Student: A tryptophan sits on a strand of our target, the rRNA small subunit methyltransferase F RNA-binding PUA-like domain-containing protein from an Archaeoglobi archaeon.

Target: MQNFRRLEGSEREEILKFFSEVYGIPGDIFTGYELVSRGKNIWMVSSEHLEKVVEMKPEFTGTMILRKGRFWKPTTSFVTLFGHLASKNFVELSKEEAMEFLRGGSVRKRENLSYPHVIVKYRGRAIGCGYLGKDRIISEVPVKLREIPRIL

Starting 89-residue minibinder: EDKIEKLILKLLELVLKDKPEEALKIAKEIVKEFRKNKIDGHYYELKVGDYDIIIFVEPEDPDTVIFTVTVTNTKTGKKKALSILIKLN

Tutor: That is the target's W43. All structures and binding changes here are computed, not observed. Edits are always to the binder, and are judged against the reference, the best design so far.

Student: Take E5M with Y43R. The binder's E5 grazes the target's I151, and its Y43 rests on K144. Is predicted binding more or less avid?

Tutor: About equally avid, so the reference stays. M5 still grazes I151, while R43 shifts to the target's P142.

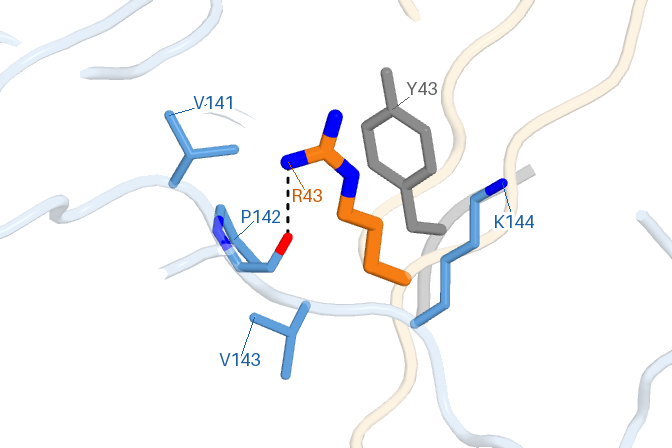
Y43R near target V141, P142, V143 and K144, with the old side chain gray, the new orange and target residues blue. These views use one predicted model apiece and draw its polar contacts as dashes; the text follows the consensus of the predictions, so the two can differ.

Student: Next is L85I. The leucine packs against target F4, R38, W43 and F60, pairing backbones with F60. Would this variant bind less well?

Tutor: Yes, less well by prediction, and without a trustworthy pose. Isoleucine branches nearer the backbone and may fit poorly.

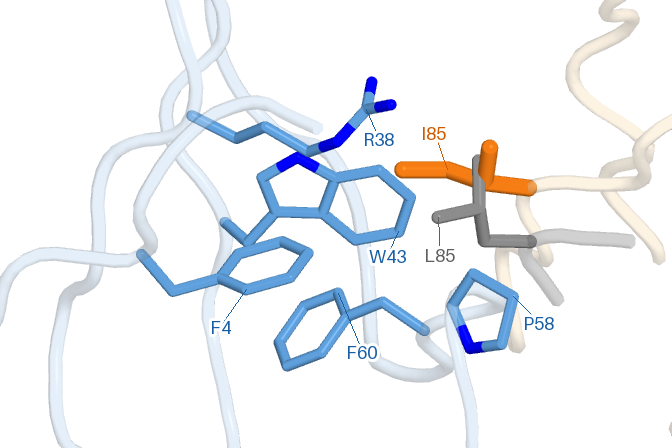
L85I among target F4, R38, W43, P58 and F60.

Student: A81M replaces an alanine touching target L81, its backbone hydrogen-bonded to T63. Which way does predicted binding move?

Tutor: Downward. The placement is uncertain, but methionine may be too bulky here.

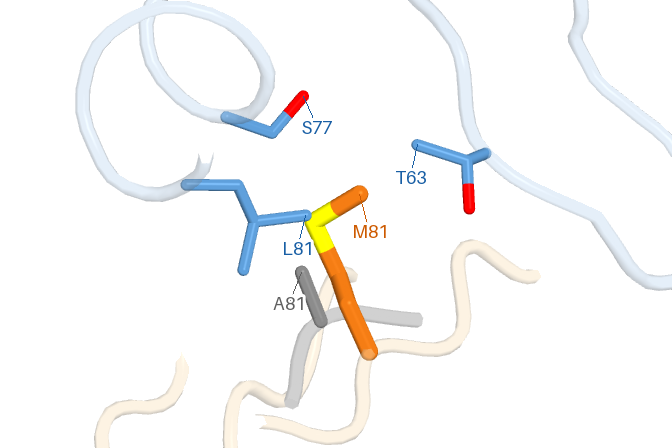
A81M beside target T63, S77 and L81.

Student: K28 forms a salt bridge with target E59. Does K28E improve recognition?

Tutor: No, predicted recognition worsens greatly, and no reliable pose emerges. Attraction between opposite charges presumably becomes repulsion.

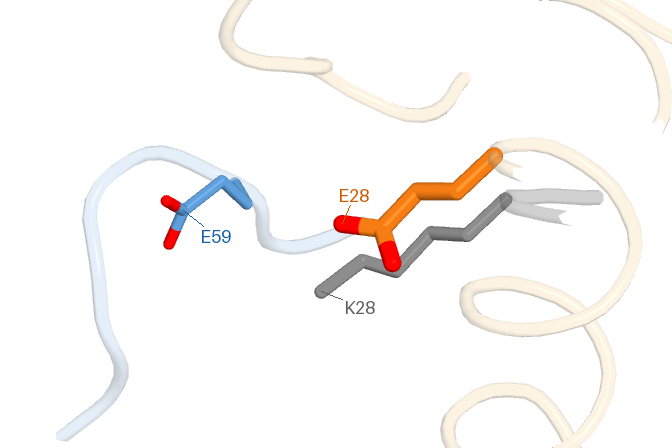
K28E beside target E59.

Student: K79 touches target T80 and hydrogen-bonds to its backbone. Is K79P a predicted improvement?

Tutor: Yes, and it becomes the reference. Proline loses that bond but contacts both T80 and L81, so nonpolar packing may matter more here. Elsewhere, binder Y43 reaches P142 and binder T72 engages R125, while binder E60 loses its hydrogen bond to N41.

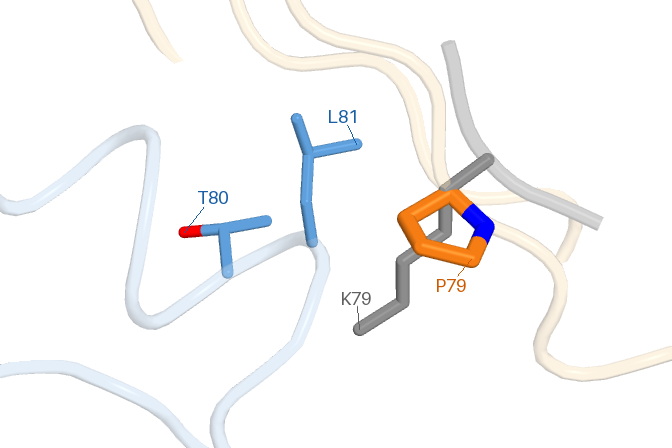
K79P against target T80 and L81.

Student: With that proline in place, does L85I, beside target F4, R38, W43 and F60, make the binder stickier?

Tutor: No, less sticky in the prediction. Isoleucine keeps leucine's partners, but binder T72 leaves R125 and binder S83 stops packing against M64. Its shape may nudge the strand out of position.

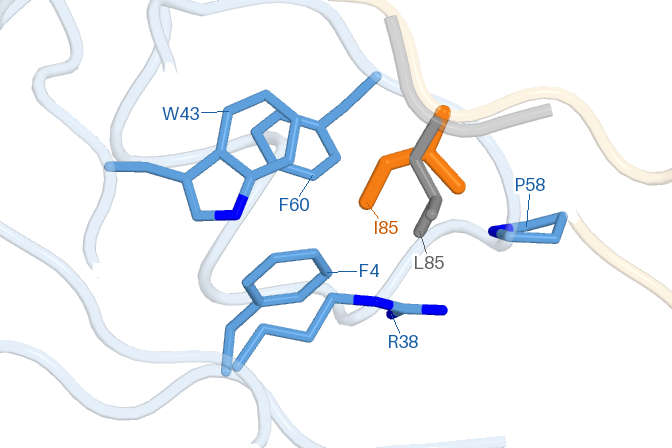
L85I surrounded by target F4, R38, W43, P58 and F60.

Student: S83 contacts target W43, T63 and M64, and hydrogen-bonds to the G62 and M64 backbones. Does S83D bind more or less avidly?

Tutor: More avidly, as modelled, so it joins the reference. Aspartate keeps those contacts and adds a hydrogen bond to target S77, while binder D61 gains a salt bridge with R38. These probably outweigh the contacts lost between binder E21 and M56, and binder T72 and R125.

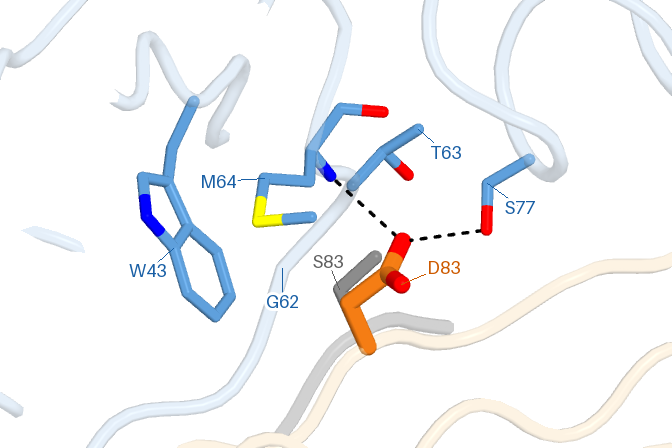
S83D with target W43, G62, T63, M64 and S77.

Student: Consider L24K with Y43H. L24 touches target E59 and T61, and Y43 now touches V143 and R146. Would binding be weaker?

Tutor: Yes, it is predicted to be weaker. K24 retains only T61, H43 only V143, and binder P20 leaves T61. Reduced packing could explain it, but neither edit is isolated.

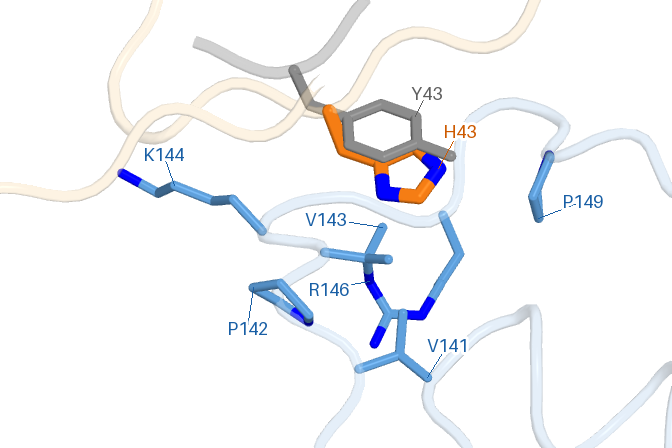
Y43H near target V141, P142, V143, K144, R146 and P149.

Student: I84 lies against target T61. In which direction does I84Q shift computed binding?

Tutor: It deteriorates. Glutamine still reaches T61, but binder L24 no longer does. A polar side chain may disturb this nonpolar cluster.

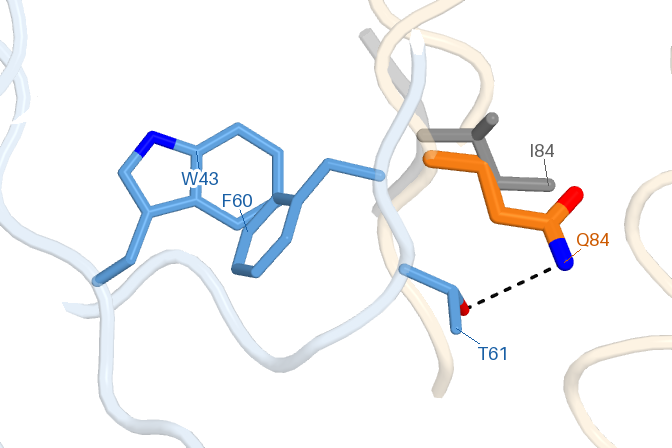
I84Q beside target W43, F60 and T61.

Student: Do Y43V and E45Q improve recognition? The tyrosine contacts target V143 and R146, while E45 has no lasting partner.

Tutor: No, predicted recognition is essentially unaffected, and neither is kept. V43 touches target P142, V143 and K144, and Q45 reaches I148. The new contacts may simply offset the old.

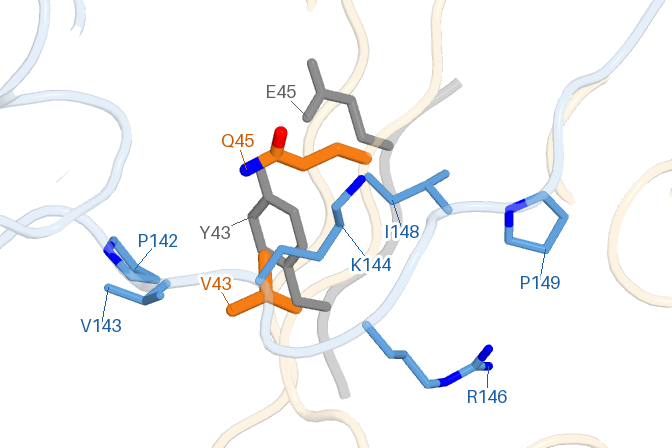
Y43V and E45Q along target P142, V143, K144, R146, I148 and P149.

Student: E21 only brushes target H49 and T61. Is E21K expected to improve on the reference?

Tutor: No, it is roughly equal, so E21 stays. Lysine finds no stable partner, though binder E5 settles against I151. The glutamate's charge apparently contributes little.

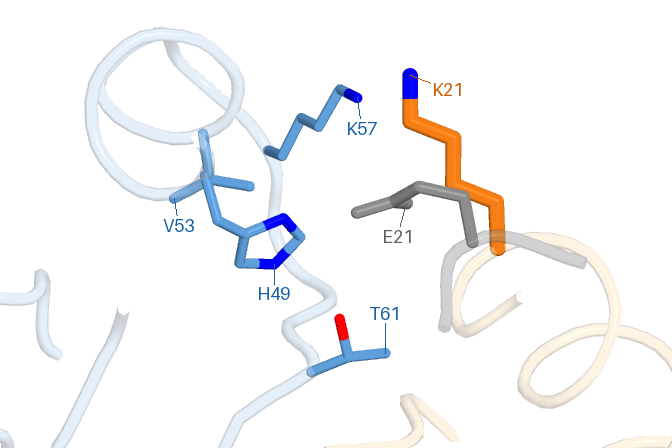
E21K near target H49, V53, K57 and T61.

Student: What about H42G with I66V? H42 has no persistent contact, and I66 packs against target W43 and M64. Is that stickier?

Tutor: No, it is modelled as less sticky. G42 skims target L145, V66 keeps both partners, and binder E60 regains N41. Valine may fill the space less fully, or glycine may loosen the loop; the contacts don't settle it.

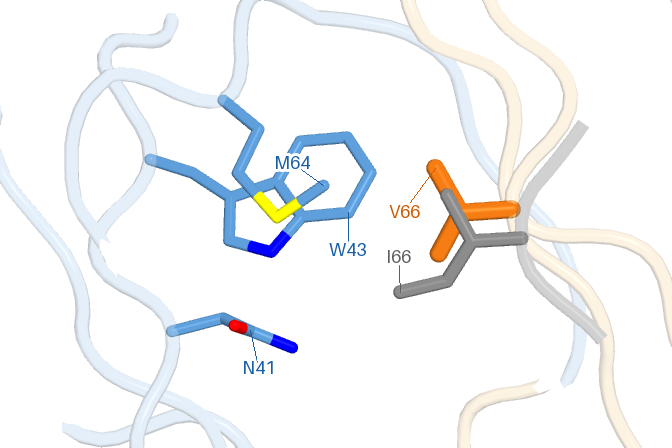
I66V beside target N41, W43 and M64.

Student: Now take E21F with D52E. E21 brushes target H49 and T61, while D52 has no regular partner. Is binding more or less avid?

Tutor: More avid by prediction, and both edits enter the reference. F21 lies against target H49, K52 and M56, and E52 grazes R150 and I151. Binder L24 gains M56 as binder P20 leaves T61. The ring plausibly covers that helical surface well, though the credit belongs to the pair.

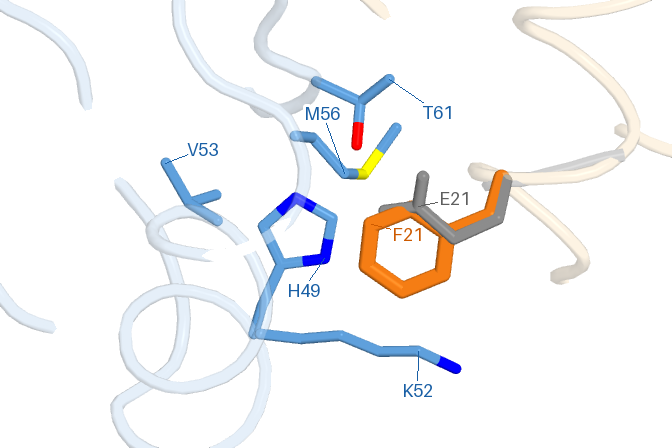
E21F with target H49, K52, V53, M56 and T61.

Student: L82 rests on target G62. Would L82F bind less well?

Tutor: Yes, less well in the model. Phenylalanine only skims G62, T63 and S77, suggesting that a rigid ring cannot settle where leucine does.

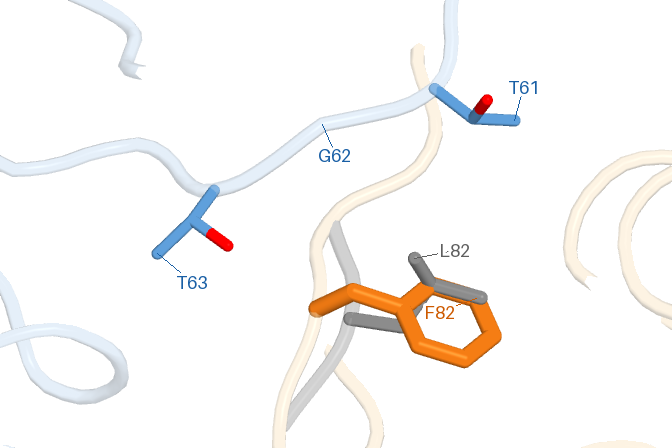
L82F near target T61, G62 and T63.

Student: And which way does L82Y, replacing that same leucine on target G62, move predicted binding?

Tutor: Downward. Tyrosine contacts T61 instead. Binder P20 regains T61, but binder L24 loses it and binder F21 loses M56. Both aromatic rings seem awkward here.

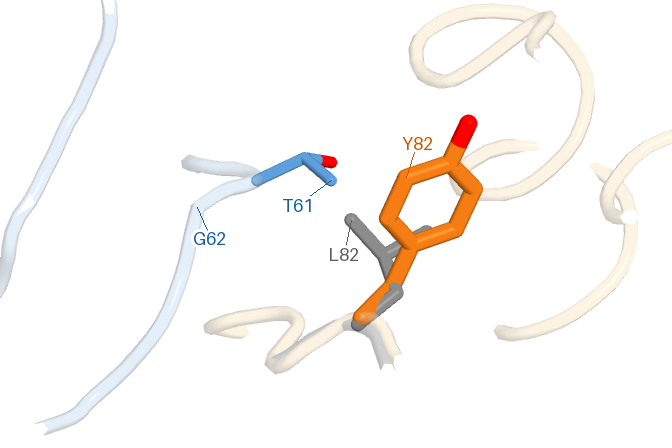
L82Y beside target T61 and G62.

Student: T74, in a binder loop, grazes target R125. Does T74L improve recognition?

Tutor: No, computed recognition barely changes, so the threonine stays. Leucine makes no lasting contact, and binder Y43 loses V143. This position seems peripheral.

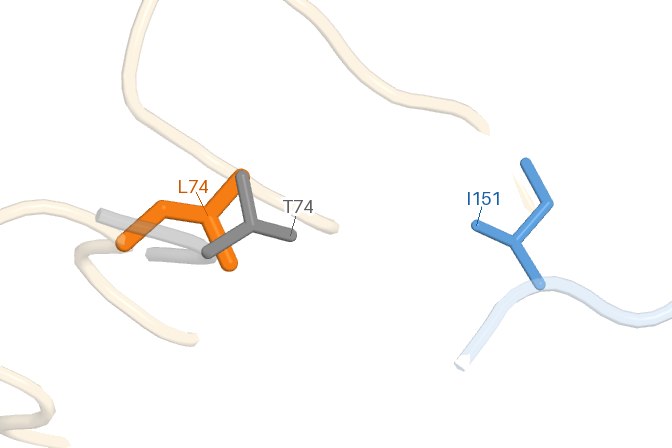
T74L shown with target I151.

Student: Consider I84V with K87Y. I84 touches target T61, while K87 touches M1, P58 and E59, its backbone bonding to E59. Is this a predicted improvement?

Tutor: No, roughly equal, so the reference stands. V84 only grazes target W43, F60 and T61. Y87 keeps lysine's packing but trades the backbone bond for a hydrogen bond to R38. Binder F21 and D83 gain T61, and binder Y43 loses P142. Gains and losses may cancel.

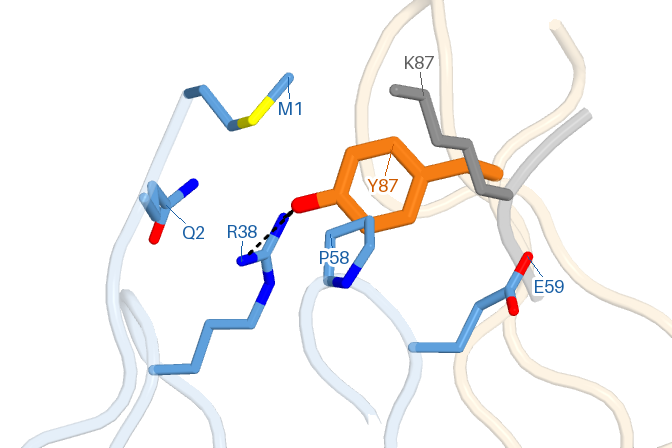
K87Y among target M1, Q2, R38, P58 and E59.

Student: Which design comes out best overall?

Tutor: The one carrying K79P, S83D, E21F and D52E, predicted to bind far better than the start, with a confidently modelled interface.

Final sequence: EDKIEKLILKLLELVLKDKPFEALKIAKEIVKEFRKNKIDGHYYELKVGDYEIIIFVEPEDPDTVIFTVTVTNTKTGKPKALDILIKLN

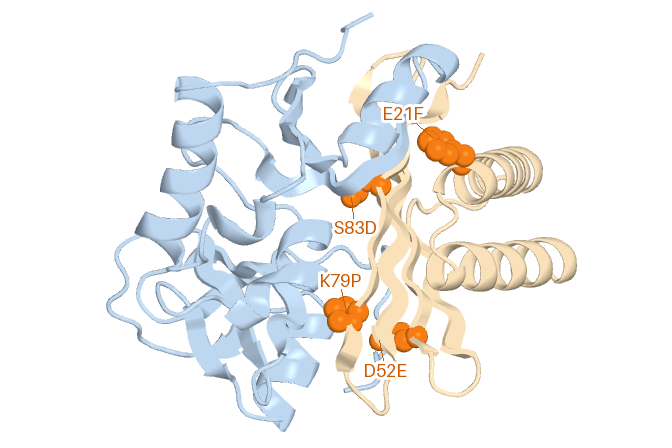
The final complex, with the target pale blue, the binder pale orange and side chains differing from the start as orange spheres.

Student: So what does this target want from a binder?

Tutor: The predictions favor a binder strand pairing with the backbone of target F60 and G62. Along it, they favor proline at 79 against T80, a small alanine at 81, leucine at 82, aspartate at 83 bonding to S77, a nonpolar residue at 84, and leucine at 85 beside F4 and W43.

Around that strand, they favor a positive charge at binder 28 facing E59, and the best design sets its acidic E58, E60 and D61 against target R67 and R38. Nonpolar packing from binder F21, L24 and I66 also looks useful, though the evidence comes from paired edits.

They disfavor a negative charge at binder 28, methionine at 81, aromatic rings at 82, glutamine at 84 and isoleucine at 85.